# A helical minibinder against a NifU domain from Mycoplasmopsis gallinacea

The binder covers a patch of β-strands and adjoining loops on the NifU N-terminal domain-containing protein of the *Mycoplasmopsis gallinacea* NIF FeS cluster assembly system. Aromatic and aliphatic side chains lie across the strands, with acidic residues to one side and a polar rim nearby.

Target sequence: MHFNPNDAREIIMSNYKKAKEHKNVFHFVSETCSDDIFLYAKFENDVLVDYDYTAKGCSVFLSATEIFLNLVKNKTRNQIKELYALFDQFINQENLTEEQVKSLGDLWVFFNVKTHLNRVACALLTPKNLEKL

Starting binder, 73 residues: QSNEEVFTRIVARMSDEELEANFRRAESQLRRAARARRSGGGRARRRYFSRRTRRVYAIMRAAILRRRARRRQ

The two are predicted to dock like this:
Amino acid sequence: MHFNPNDAREIIMSNYKKAKEHKNVFHFVSETCSDDIFLYAKFENDVLVDYDYTAKGCSVFLSATEIFLNLVKNKTRNQIKELYALFDQFINQENLTEEQVKSLGDLWVFFNVKTHLNRVACALLTPKNLEKL
Amino acid sequence: QSNEEVFTRIVARMSDEELEANFRRAESQLRRAARARRSGGGRARRRYFSRRTRRVYAIMRAAILRRRARRRQ
């Protein structure tokens, strides 16, 4: 019997990735207010294929969570990181191109949370933690 | 829907492997929290060990026991 080292390495790495992906419930908690979320986030082949969550907090946090998760369903980790970066820039009043603003979808509603509501941290809690997964 | 009903739905979506892995992580987090509290952890860290967190842990534990019982049949 011949044992192919390349085939073995591929099988080892595949199973290592599967084992790591089983830990897929996350608890994100605000450091400054009572916002918190338990997020089930299932990644398959680097794509967020499914999610569900239970969350408690202010309306800005809850609405931003729902809108962001809907936008990133079926996206890769890199696409999630990119959307987070754009949303972070947008909410902090940085200029985006017309195409970039379009990519935010309904996240545009948070255009004024920095100056009127001082709720930037609330809007970014879920996106900031999700992009790190 | 109550938070408990939502988390029960979330647990129902998990494979046996996911449920076991998520439960072990929650258990480990609770143990670390207990040690930190004995070392003088701050009030902000009490939020991680809230009634809500303990209830989530209980829901996962109950689901594990039910699945183990079903497998023995």

All structures and outcomes here come from comparing computed models, not from measurement. Each variant is built on, and judged against, the best design so far, called the incumbent. Swaps always refer to binder residues.

## The aromatic strand surface and its rim

F7Y + A21F is strongly disfavored by the calculation. In the starting design, F7 of helix 1 rests on target V25 and F38, while A21 of helix 2 lies against target H22 and K23. The variant has no reliable bound pose. A hydroxyl in a nonpolar contact or a large ring in alanine's place could each be responsible.

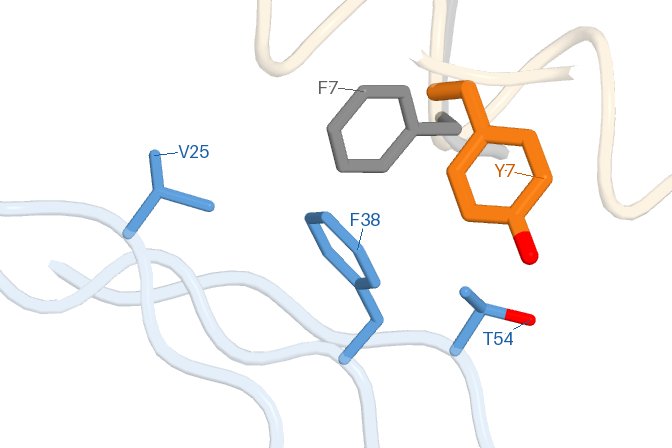
F7Y beside target V25, F38 and T54, with the old side chain gray, the new one orange and target residues blue. The close-ups each come from a single predicted structure, whose polar contacts are dashed; the discussion ignores those that don't recur across predictions.

With F7M + N22D, predicted affinity is much lower. Methionine removes the ring at position 7. Binder N22, in helix 2, hydrogen-bonds to target N24 and to the backbone of N24 and V25. Aspartate has a similar shape but lacks the amide's donor group, which may explain why the model cannot place this variant with confidence.

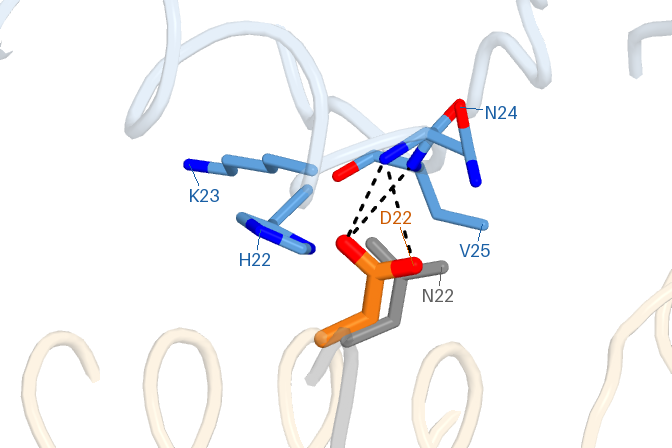
N22D with target H22, K23, N24 and V25.

R52G + V56L ranks better. In helix 3, R52 forms a salt bridge with target D36, hydrogen-bonds to the T54 backbone and lies on F38, whereas glycine only grazes F38. L56 keeps valine's contact with that ring. Elsewhere, binder I10 loses target Y53, binder R13 and R25 each lose a backbone hydrogen bond, and R25 nears the like-charged target K23.

These changes do not explain the gain, though the larger leucine may fit F38 better. Both swaps are carried forward, and binder F7 now sits on target F38 and T54.

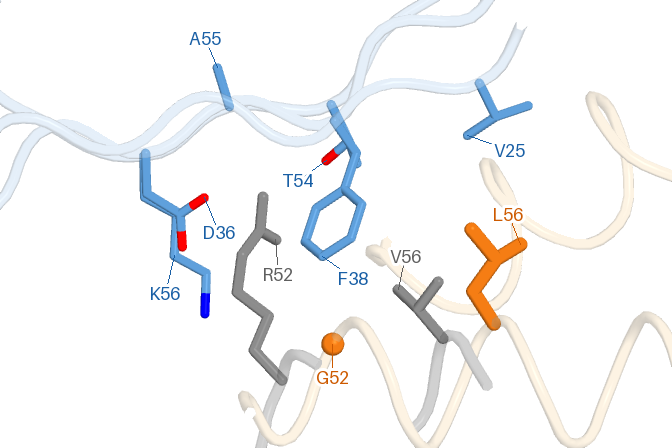
R52G + V56L near target D36, F38 and T54.

F7Y + A21Y ranks far worse. Tyrosines replace both the phenylalanine on target F38 and T54 and the alanine against H22 and K23, and no dependable pose emerges. Crowding at the rim is plausible, but it cannot be separated from the added hydroxyl at position 7.

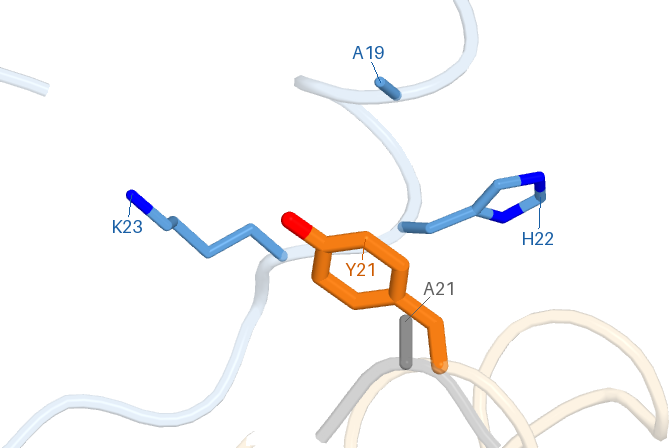
A21Y beside target A19, H22 and K23.

## The charged edges and the surface between them

Predicted affinity decreases sharply with R9D + R13P. In helix 1 of the incumbent, R9 pairs with target D52, and R13 pairs with D50 and D52 while lying on Y40. Aspartate would bring negative charge to an acidic patch, and proline would remove salt bridges and could distort the helix. The model finds no convincing complex.

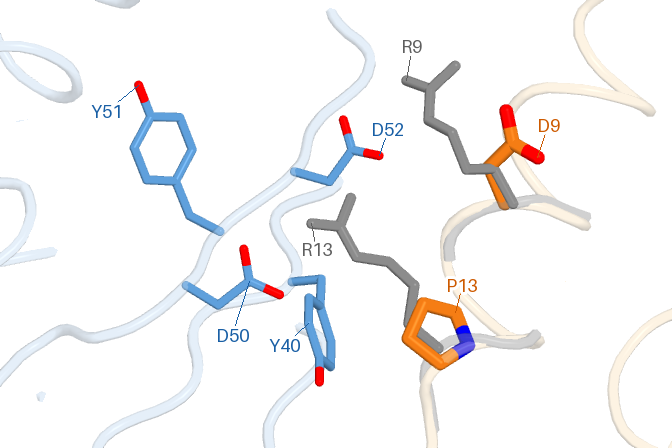
R9D + R13P laid onto the earlier design's pose, with target Y40, D50, Y51 and D52.

The calculation also heavily disfavors R13E + E18L. Glutamate reverses the charge facing target D50 and D52. Binder E18, in helix 2, forms a salt bridge with target K42 and hydrogen bonds with N24 and Y40, none of which leucine can supply. The uncertain placement may reflect the loss of either polar anchor, or both.

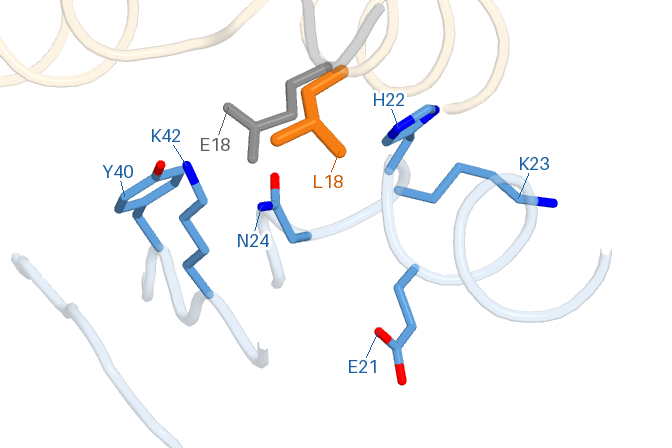
E18L laid onto the earlier design's pose, near target N24, Y40 and K42.

M14I + S50D has a far lower predicted affinity. M14, in the loop after helix 1, touches target V25, and binder S50 in helix 3 only brushes H27 and F38. The variant yields no trustworthy pose. Isoleucine's branching next to the backbone may suit this loop poorly, or aspartate may be costly beside an aromatic surface.

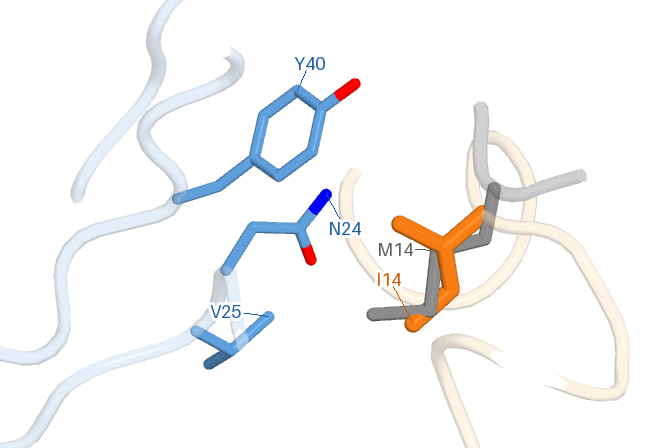
M14I with target N24, V25 and Y40.

E18P + A21R ranks much worse, and its position on the target is unresolved. Proline gives up the bonds from binder E18 to target N24, Y40 and K42 and may strain helix 2. Arginine would put a long, positive side chain where alanine meets target K23, itself positive.

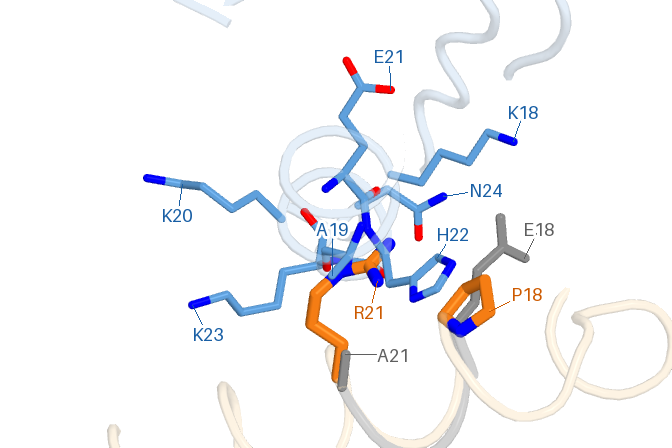
E18P + A21R laid onto the earlier design's pose, along target K18 through N24.

For N3E + R9Y, predicted affinity drops steeply. Binder N3, near the start of helix 1, hydrogen-bonds to target T54, and R9 pairs with D52. Tyrosine cannot replace that ion pair, and glutamate adds negative charge to a helix facing aspartates. With no reliable pose, either explanation remains an inference.

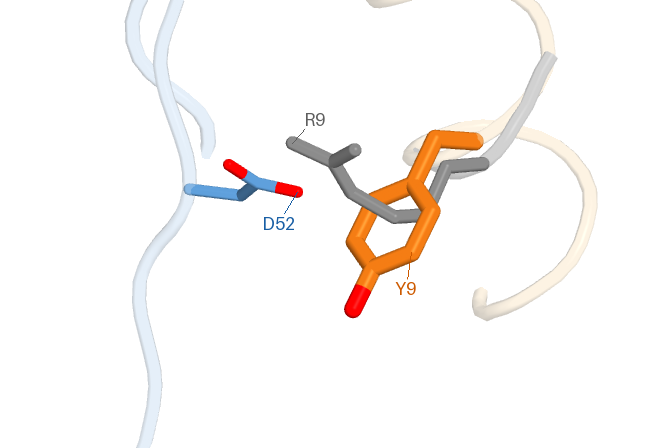
R9Y laid onto the earlier design's pose, beside target D52.

V6E + F7E is disfavored by a wide margin. Binder V6 covers target T54, and F7 covers T54 and F38. Glutamates here would exchange nonpolar packing for charges that are expensive to shield from water, a likely reason the model no longer settles on a complex.

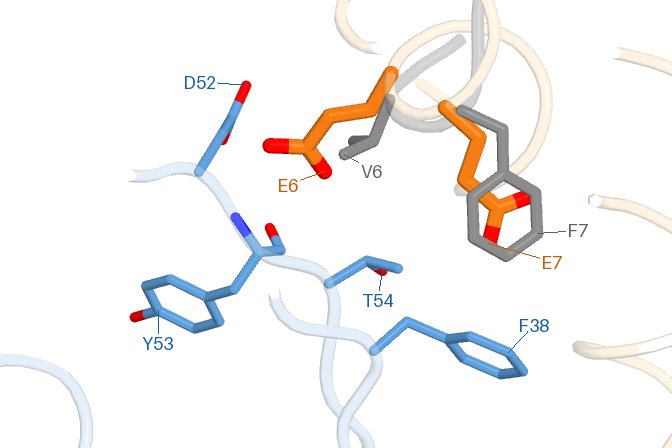
V6E + F7E laid onto the earlier design's pose, with target F38, D52, Y53 and T54.

R13G + T53S ranks far below the incumbent, again without a dependable pose. Glycine removes the side chain that lies on target Y40 and pairs with D50 and D52. Binder T53 in helix 3 scarcely reaches target H27 and F38, so the arginine's loss is the likelier cause, although it is not tested alone.

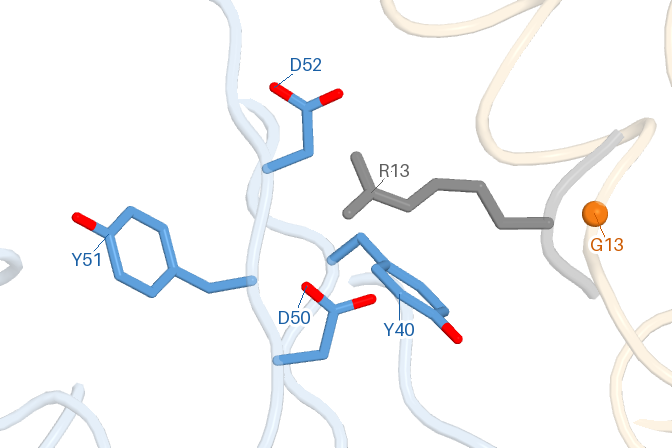
R13G laid onto the earlier design's pose, with target Y40, D50, Y51 and D52.

With M14L + F49Q, predicted affinity increases. Where methionine touches target V25, leucine reaches both V25 and Y40. Position 49 in helix 3 has no persistent contact before or after. Binder A21 loses its contact with target K23, and binder R25 is no longer close to that lysine's charge.

Leucine branches farther from the backbone than isoleucine and may fill this hydrophobic site better, but each comes with a different second swap. This variant becomes the incumbent.

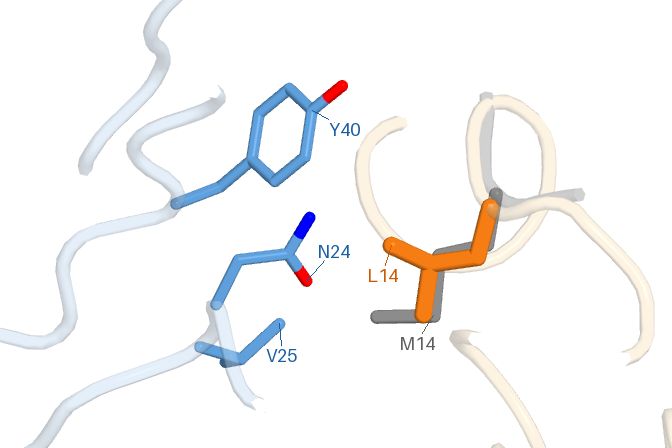
M14L with target N24, V25 and Y40.

R9N + E18Y is strongly disfavored. Neutral side chains replace binder R9, paired with target D52, and binder E18, paired with K42 and hydrogen-bonded to N24. No clear pose results, which suggests that hydrogen-bonding groups alone may not substitute for these charges.

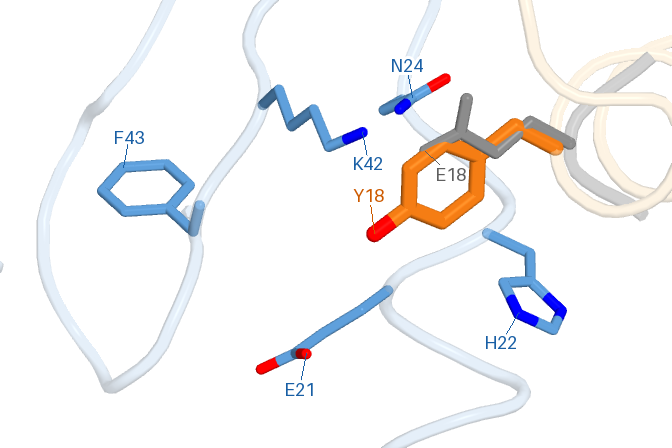
E18Y laid onto the earlier design's pose, near target H22, N24 and K42.

## The periphery and the contacts it surrounds

The calculation favors N3V + Y48R. Valine gives up asparagine's hydrogen bond to target T54 and makes only glancing contact. Neither tyrosine nor arginine at position 48 in helix 3 holds a steady contact, while binder A21 regains target K23. The contacts offer little explanation for the improvement. Both swaps join the incumbent.

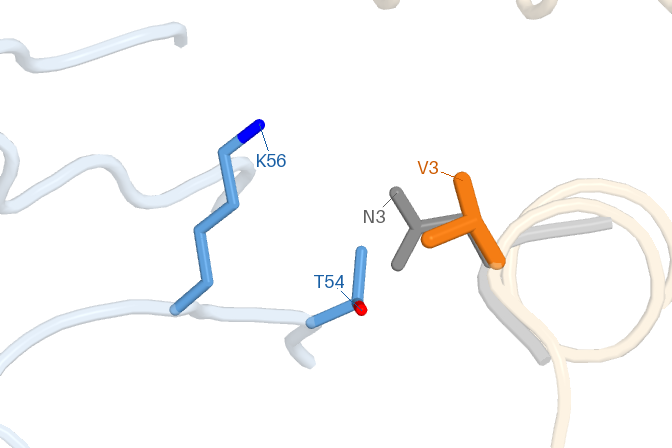
N3V near target T54 and K56.

Predicted affinity is much lower for E17D + E18R. Aspartate shortens the helix 2 side chain that rests on target H22. Arginine at position 18 would face target K42 with a like charge in place of a salt bridge, plausibly contributing to the lack of a credible pose.

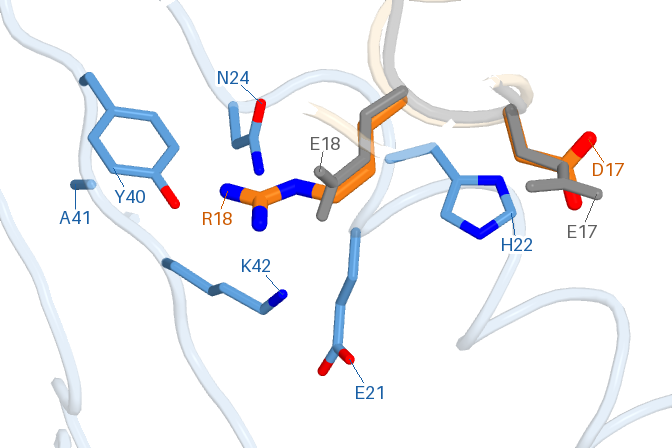
E17D + E18R laid onto the earlier design's pose, near target H22, N24, Y40 and K42.

V3N + R25Q ranks about level with the incumbent. Asparagine restores the hydrogen bond and packing with target T54. In helix 2, binder R25 lies along target K23 and F26 and hydrogen-bonds to the V25 backbone, whereas glutamine just skims K23. The changes may offset each other, or both may matter little. The incumbent keeps V3 and R25.

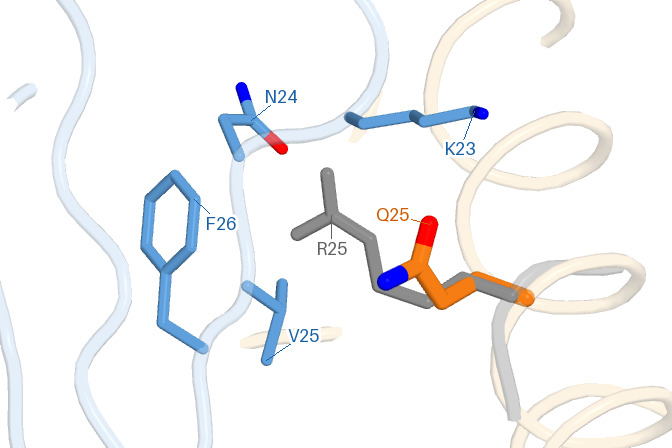
R25Q with target K23, N24, V25 and F26.

I10K + R37A brings a large decrease in predicted affinity. I10 of helix 1 sits against target Y40 and D52, while binder R37 in helix 2 has no lasting contact. Although lysine might seem suited to D52, the pose becomes unreliable. Compact nonpolar packing on Y40 probably matters more here than another charge.

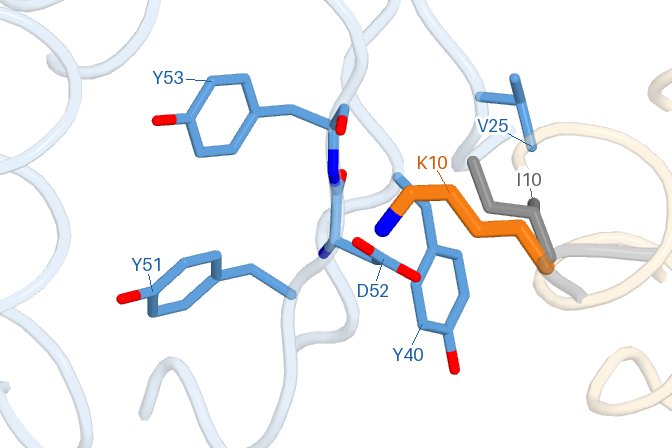
I10K laid onto the earlier design's pose, near target V25, Y40 and D52.

F7Y + L14N ranks far worse and cannot be placed confidently. It adds a hydroxyl to the ring on target F38 and T54 and puts an amide where leucine covers V25 and Y40. Both swaps make nonpolar contacts more polar. Every variant containing F7Y fares badly, which casts suspicion on that swap without isolating it.

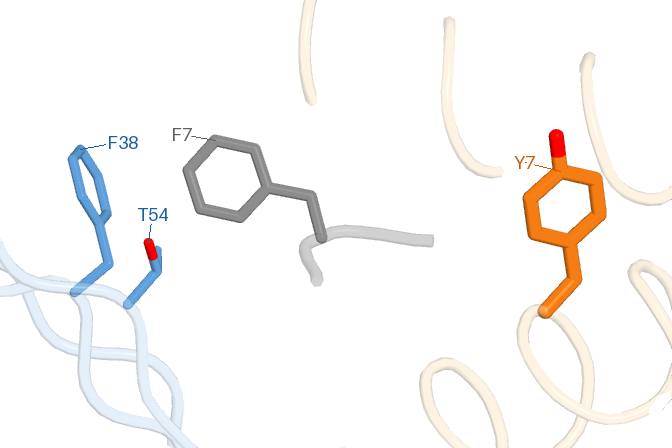
F7Y laid onto the earlier design's pose, with target F38 and T54.

## The whole interface

The best design carries N3V + M14L + Y48R + F49Q + R52G + V56L. It ranks far better than the starting binder, and its interface is predicted with confidence. In this model, binder Q49 also rests on target V29.

Final binder: QSVEEVFTRIVARLSDEELEANFRRAESQLRRAARARRSGGGRARRRRQSRGTRRLYAIMRAAILRRRARRRQ

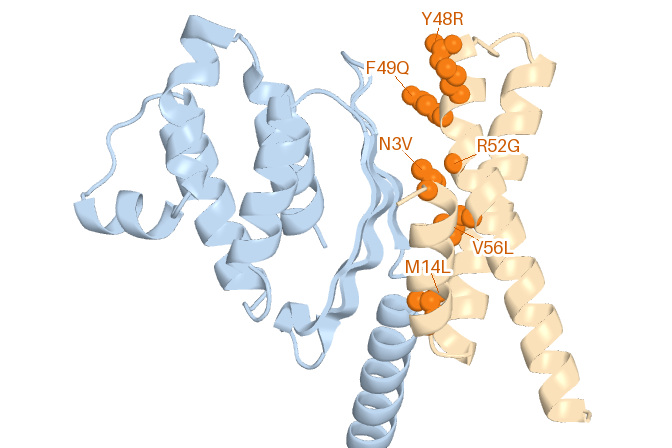
The final complex, with the target pale blue, the binder pale orange and side chains that differ from the start as orange spheres.

Because all swaps come in pairs, preferences at single positions are inferences. The predictions favor a nonpolar center: binder V6 and F7 over target T54, F7 and L56 on F38, I10 on Y40, and L14 across V25 and Y40.

Around that center, they favor matched charges, with arginines at binder positions 9 and 13 facing the target's D50 and D52 patch and glutamate at 18 facing K42. At the rim, they favor keeping a small residue at binder position 21 and asparagine at 22, whose amide bonds to the target backbone. The polar contacts of the original binder N3 and R52 appear dispensable.

The calculation disfavors variants that add polar or charged groups to the center, remove or reverse the charges at 9, 13 and 18, enlarge position 21, or put proline into the contacting helices.